A tyrosine, set in a loop between a strand and a helix, is the landmark of this site on the central domain of an AAA ATPase from Acetobacteraceae. The partner was a 63-residue minibinder.

Target sequence: MDGILFIDEAYTLSGGKGGHDFGQEAIDTLLKEMEDKRDRLVIIVAGYPAEMRAFINSNPGLASRFAKTIEFQPYSPPELIEIFKGMLRKEDLHLAPDWPEAELTGWFSSRLTDPQFGNARTVRTIVERIREAQSLRLAQNGAGDLQTVTAEDVQEALASC

Starting binder: MKKVEVEYISPKSGLKLKEEVELPDIINIPVYKPGDDKDLPPEDIEIFKKVFLKKLIKELEKL

Modelled complex:
Amino acid sequence: MDGILFIDEAYTLSGGKGGHDFGQEAIDTLLKEMEDKRDRLVIIVAGYPAEMRAFINSNPGLASRFAKTIEFQPYSPPELIEIFKGMLRKEDLHLAPDWPEAELTGWFSSRLTDPQFGNARTVRTIVERIREAQSLRLAQNGAGDLQTVTAEDVQEALASC
Amino acid sequence: MKKVEVEYISPKSGLKLKEEVELPDIINIPVYKPGDDKDLPPEDIEIFKKVFLKKLIKELEKL
Repeated sequence: MDGILFIDEAYTLSGGKGGHDFGQEAIDTLLKEMEDKRDRLVIIVAGYPAEMRAFINSNPGLASRFAKTIEFQPYSPPELIEIFKGMLRKEDLHLAPDWPEAELTGWFSSRLTDPQFGNARTVRTIVERIREAQSLRLAQNGAGDLQTVTAEDVQEALASC
Repeated sequence: MKKVEVEYISPKSGLKLKEEVELPDIINIPVYKPGDDKDLPPEDIEIFKKVFLKKLIKELEKL
């Protein structure tokens, strides 16, 4: 069977402190698979840049077997919106139809040029602030749909940043 | 022995990558992730992984 083998964060095979280190044996197995199946299987190893460079450089067999490197830019504002919606769904929350998507997109876009700004952590922070705004709104109103995030909740969260 | 999370992507899965891509010159591809999701809690990582996989599939389709 032909296919694509995807290995996320393969450098964790090297082991670490606090346990048995069988990582070299797993790396040697990976190298064998890369050689034995080079005509039938595309092998993709993914990871964060610094860890991947260290992993590949410390294992000469790996460096010689990787022909192409794909390096991704930080997540774009549309991708951050997709992540934001995913986080809300994980908490069983849904956005009111009139939620201000363009305003949140613009807010992300304005932050991409700030080197001190963590794009992904920013999404988590916004979700947390939205939950806080929602809780205050529901407490003040005495009732409401606990699963709906309103436009006002989003606007309040953005204002508090 | 540490467990390594290995995902096999087949034509019948929802995370399909083309098996029919002919890559005789490119057998093994290191992919460097964007880095924005490093050190996030595990529940958040799954969401970022889905978005990352979509980015990855788009790049692989260019090959």

Every structure here was computed, and every gain, loss or tie is an estimate rather than a measurement. Each trial made one replacement in the baseline, the best binder up to that point. The starting baseline could not be placed on the target with confidence.

In trial 1, the Gly35 to Pro variant was predicted to bind about as strongly as the baseline. Proline should stiffen this binder loop, but neither version settled into a reliable pose, and glycine stayed.

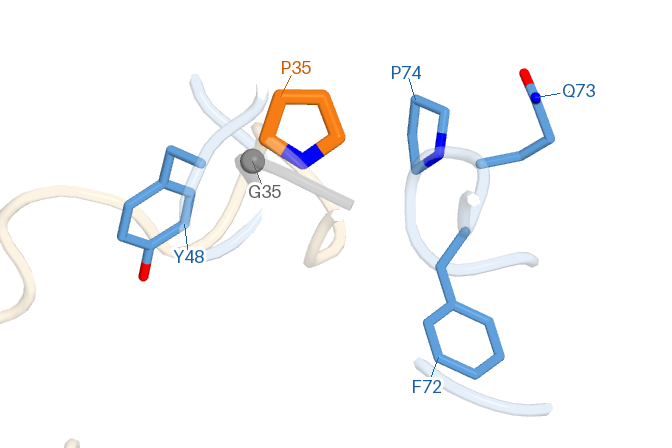
Gly35 to Pro near target Tyr48, Phe72, Gln73 and Pro74, with the old side chain gray, the new one orange and target residues blue. Only one of the repeated predictions is pictured each time, with dashes for its possible hydrogen bonds; the discussion ignores those that don't recur across predictions.

In trial 2, the binder with Asn28 to Met matched the baseline in the prediction. Exchanging a polar loop residue for a longer, greasier one left the placement just as uncertain, so asparagine remained.

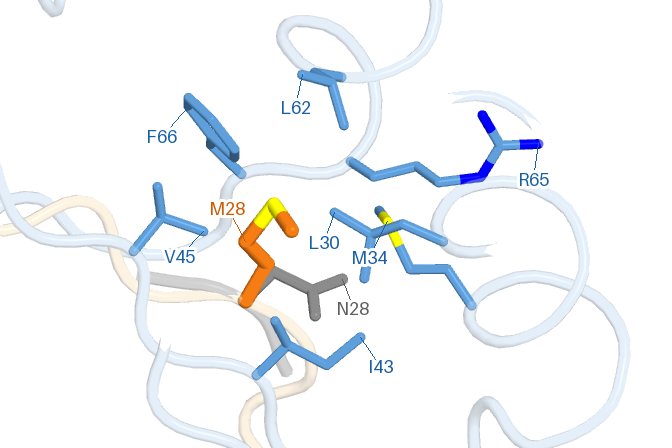
Asn28 to Met, with target Met34, Ile43, Val45 and Phe66.

Trial 3 changed Ile47 to Ala, and the target was predicted to associate with it about as readily as with the baseline. The alanine, in the binder's helix, rested against target Gly86. With no trustworthy pose for isoleucine to compare, that contact taught little, and the replacement was dropped.

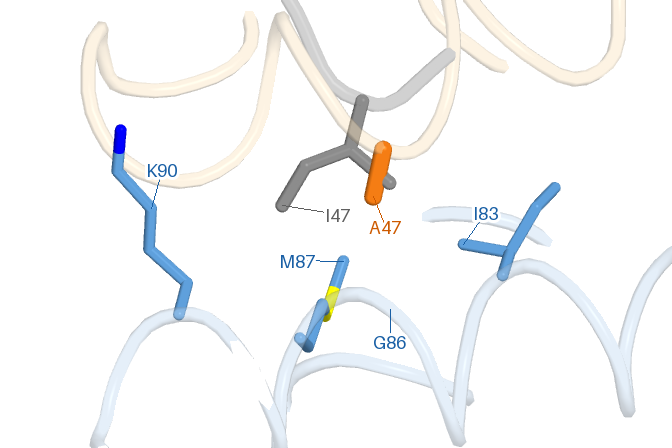
Ile47 to Ala, with target Ile83, Gly86, Met87 and Lys90.

The expected effect of Lys33 to Tyr, in trial 4, was neither stronger nor weaker binding. Trading a positive charge for an aromatic ring on the binder's third strand produced no dependable complex, and lysine was retained.

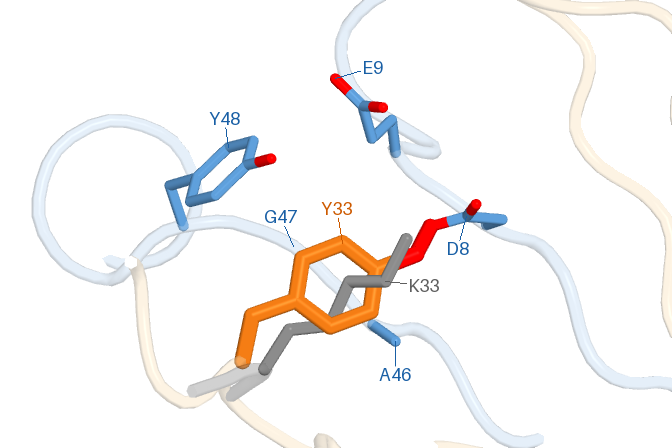
Lys33 to Tyr, with target Asp8, Glu9 and Tyr48.

The Phe48 to Tyr variant of trial 5 was computed to bind about as well as the still unplaced baseline. The new ring, on the binder's helix, lay against target Tyr75, Ile83, Met87 and Ala120 and hydrogen-bonded to the Ala120 backbone. These plausible contacts brought no clear gain, so phenylalanine stayed.

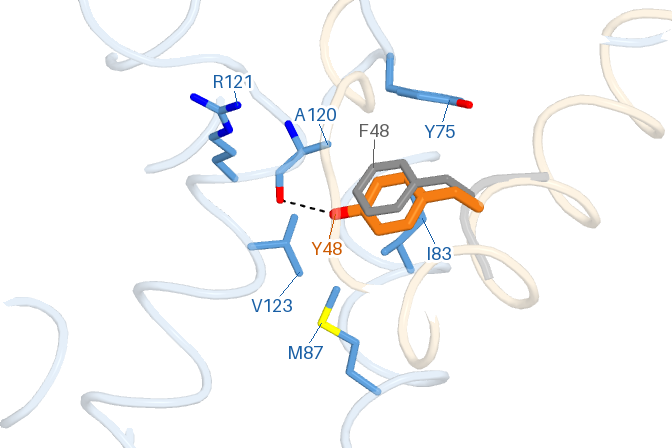
Phe48 to Tyr, with target Tyr75, Ile83, Met87 and Ala120.

In trial 6, the binder with Tyr8 to Met was modelled as level with the baseline. Methionine, on the binder's first strand, leaned on target Phe6 and Asp8, while the original tyrosine had no reliable position. It was not adopted.

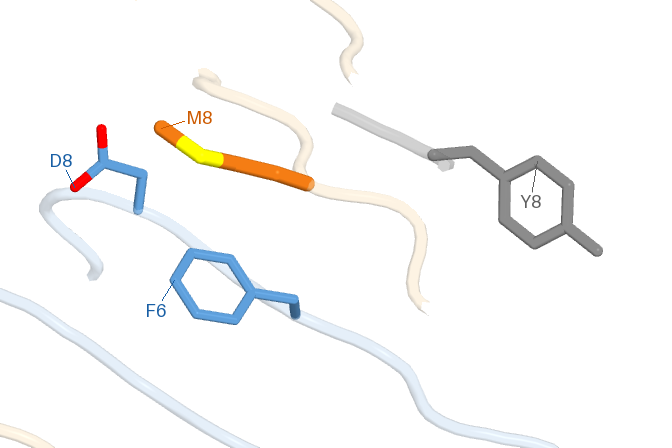
Tyr8 to Met beside target Phe6 and Asp8, with the old binder superimposed on the new pose.

Trial 7 changed the same Tyr8 to Glu, and predicted association was much the same. Neither version had a convincing pose, and tyrosine stayed. Ties against so uncertain a baseline were weak evidence that a position would accept anything.

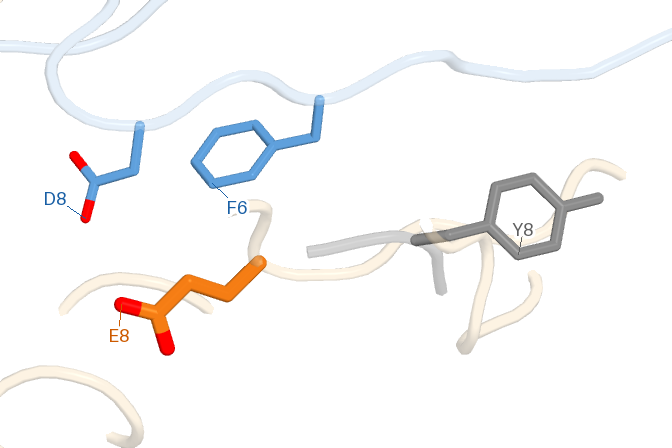
Tyr8 to Glu beside target Phe6 and Asp8, with the old binder overlaid on the new pose.

The predicted effect of Pro30 to Ala, in trial 8, was far stronger binding. Where the proline version had no settled pose, alanine touched target Phe66 and made backbone hydrogen bonds with target Lys68 and Ile70. Proline lacks an amide hydrogen and pairs poorly along a strand edge, so removing it presumably freed the binder's third strand to pair with the target. This became the baseline.

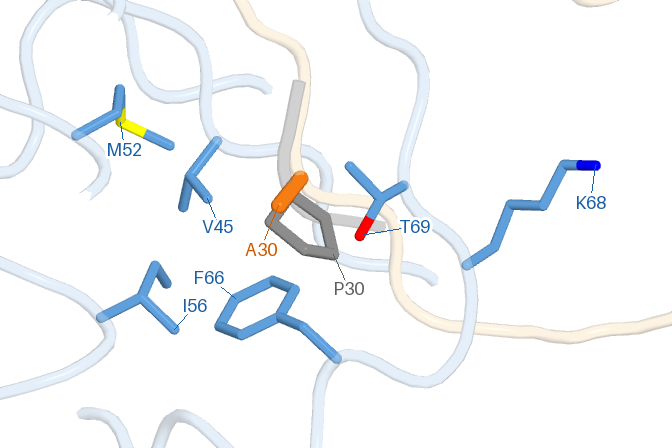
Pro30 to Ala, with target Val45, Phe66, Lys68 and Thr69.

In trial 9, the Ile27 to Asp variant was predicted to bind more strongly. In this binder loop, isoleucine had packed against target Lys68, whereas aspartate only grazed target Val42. The larger difference lay elsewhere: binder Glu5 and Glu7 gained backbone hydrogen bonds to target Ile4, and binder Val6 packed on it. Meanwhile binder Ile29, Ala30 and Val31 lost their packing on target Ile44, Phe66 and Ile70, respectively.

Aspartate's own contact could not explain the gain. It may instead have favored a loop shape that brought the first strand onto the target. It joined Ala30 in the baseline.

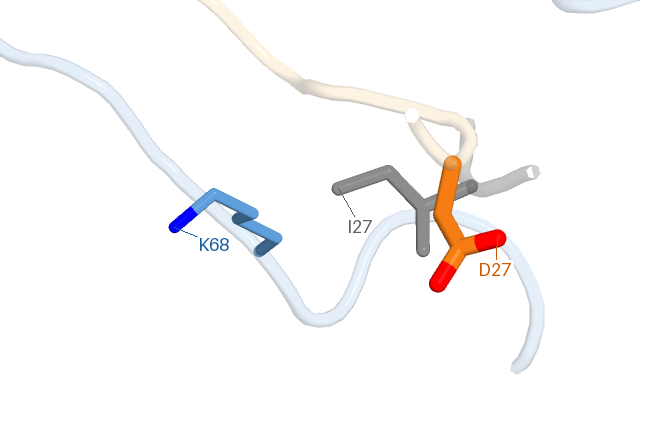
Ile27 to Asp, with target Lys68.

In trial 10, the binder with Asp36 to Gly underperformed the baseline in the prediction. This loop aspartate had packed on target Pro74, Tyr75 and Asn119 and formed hydrogen bonds with Tyr75, Asn119 and Ala120. Glycine kept only the backbone bond to Ala120. New packing by binder Tyr32 and Pro34 apparently did not make up for the missing side chain, and glycine was rejected.

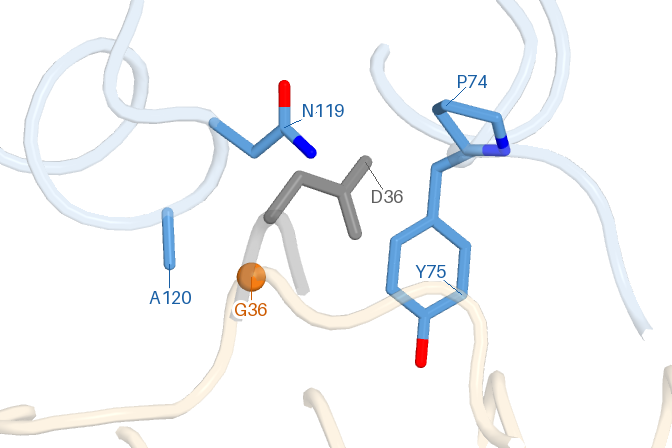
Asp36 to Gly, with target Pro74, Tyr75, Asn119 and Ala120.

Trial 11 changed Asp36 to Phe, and the target was predicted to associate with it more readily. Phenylalanine gave up aspartate's hydrogen bonds but spread across target Phe72, Gln73, Pro74, Tyr75 and Asn119. Binder Ile29 regained target Ile44 and binder Lys33 formed a salt bridge with target Glu9, although the bridge from binder Lys38 to target Glu51 was lost. Covering this ring-rich patch seemed worth more than hydrogen bonding to it. Phe36 was carried forward.

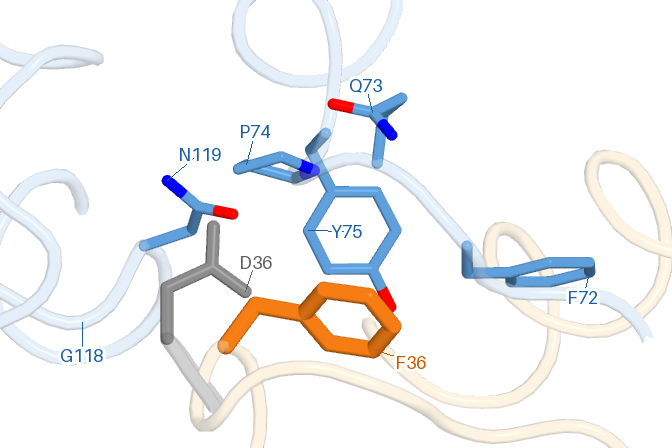
Asp36 to Phe, with target Phe72, Gln73, Pro74, Tyr75 and Asn119.

The computed effect of Phe36 to Ser, in trial 12, was far weaker binding. Serine touched and hydrogen-bonded to target Asn119 but abandoned the whole stretch from Phe72 to Tyr75. The Ile29 and Lys33 contacts gained with phenylalanine also disappeared. As with glycine, the residue was probably too small to cover the patch, so Phe36 stayed.

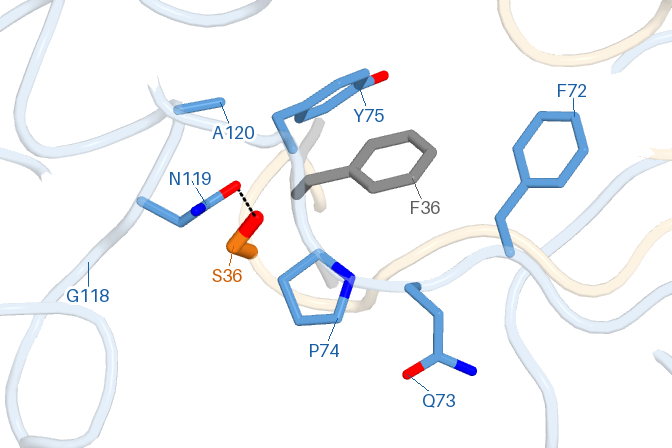
Phe36 to Ser, with target Phe72, Pro74, Tyr75 and Asn119.

In trial 13, the Phe48 to Thr variant was expected to bind about as strongly as the baseline. Threonine kept the packing and backbone hydrogen bond to target Tyr75 but lost phenylalanine's reach to Ile83, Met87 and Ala120. Binder Leu40 and Phe52 picked up target Arg121 and Tyr75, respectively, perhaps in compensation. The salt bridge from binder Lys33 to target Glu9 vanished with no evident net cost. Phe48 was retained.

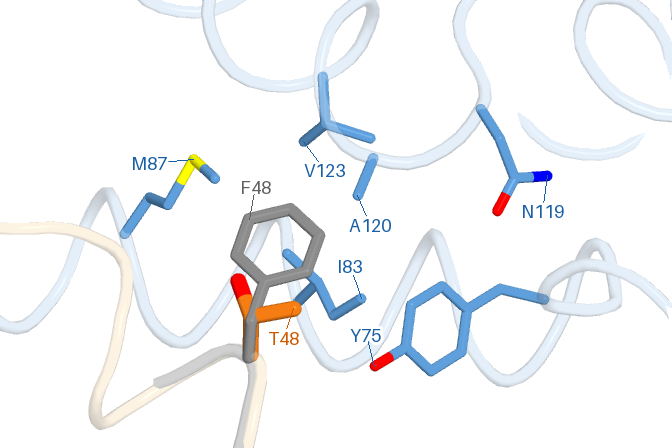
Phe48 to Thr, with target Tyr75, Ile83, Met87 and Ala120.

In trial 14, the binder with Pro11 to Ile fell below the baseline in predicted affinity. Both residues packed on target Ile7 and Leu13, so direct contacts did not explain the drop. However, binder Ile9 and Lys12 came away from target Ile7 and Thr12, and the Lys33 bridge to Glu9 broke. Proline may have held this loop in a shape that positioned its neighbors, and it was kept.

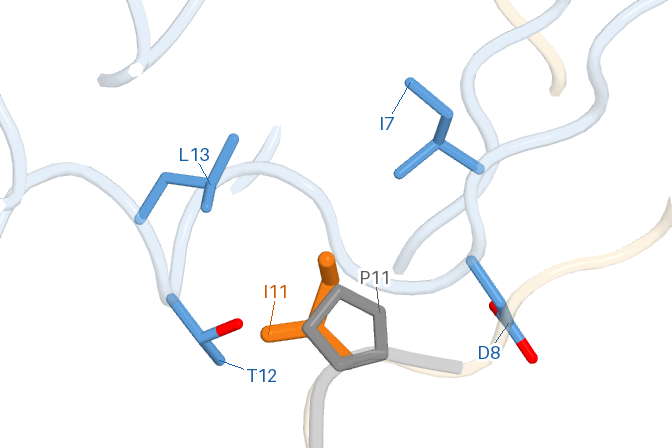
Pro11 to Ile, with target Ile7, Asp8, Thr12 and Leu13.

Trial 15 returned Asp27 to Ile, and the target was predicted to associate with it far less readily. Aspartate's glancing contact with target Val42 gave way to packing on target Lys68, and binder Ala30 recovered target Phe66. But the first strand suffered: binder Lys2 lost its bonds to target Met1 and Asp2, and binder Glu7 left target Leu5. This mirrored trial 9 and strengthened the inference that position 27 acted through the seating of that strand. Asp27 stayed.

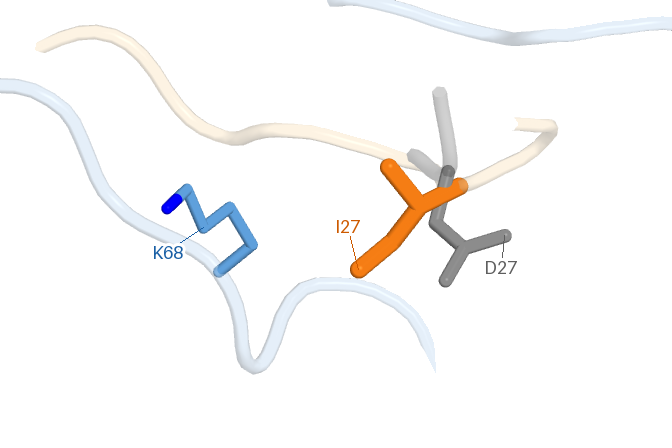
Asp27 to Ile, with target Lys68.

The modelled effect of Phe36 to Met, in trial 16, was little change in binding. Methionine lost target Gln73 and Asn119 but still covered Phe72, Pro74 and Tyr75. That suggested hydrophobic bulk over those three mattered more than an aromatic ring as such. With no gain, Phe36 remained.

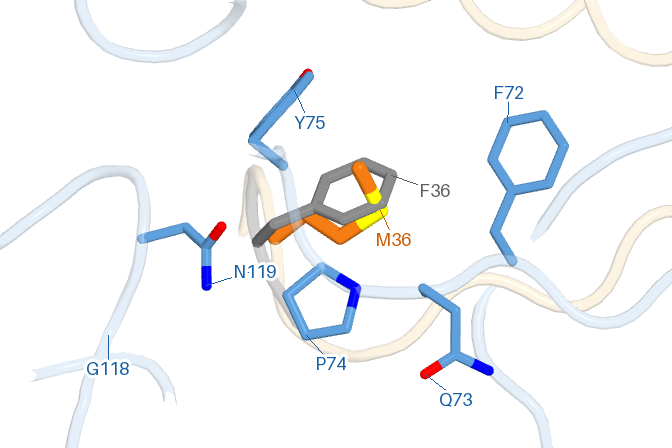
Phe36 to Met, with target Phe72, Pro74, Tyr75 and Asn119.

The best design was the one from trial 11, carrying Ile27 to Asp, Pro30 to Ala and Asp36 to Phe. It was predicted to bind far better than the start, with a confidently modelled interface.

Final binder: MKKVEVEYISPKSGLKLKEEVELPDIDNIAVYKPGFDKDLPPEDIEIFKKVFLKKLIKELEKL

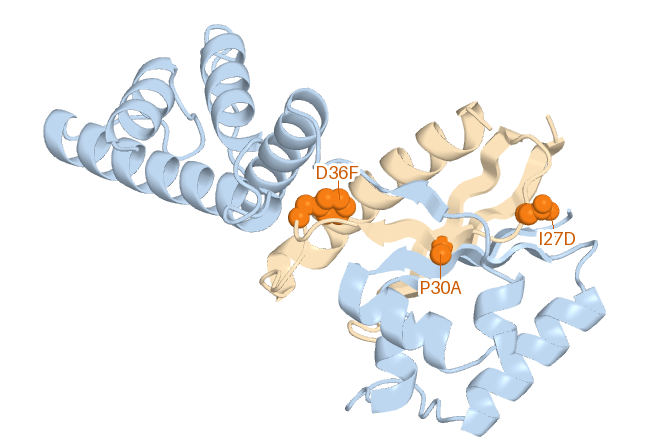
The whole final complex, with the target pale blue, the binder pale orange and the side chains that differ from the start as orange spheres.

The predictions favored, above all, a binder that paired backbone to backbone with this target. Binder residues 29 to 33 ran between target Ile43 to Gly47 and Lys68 to Phe72, while the first strand followed target Ile4 to Asp8. That arrangement favored alanine over proline at binder position 30, and aspartate over isoleucine at 27 despite its minimal contact. Position 36 called for a large hydrophobic side chain, phenylalanine or methionine, over target Phe72, Pro74 and Tyr75.

The binder's helix added nonpolar packing, with Ile47 and Val51 on target Ile83 and Phe52 and Leu56 on target Phe6 and Phe72. Those roles rested on the model alone, and neighboring position 48 tolerated threonine. The choices the predictions disfavored were proline at 30, isoleucine at 27, glycine or serine at 36, and isoleucine in place of the loop proline at 11.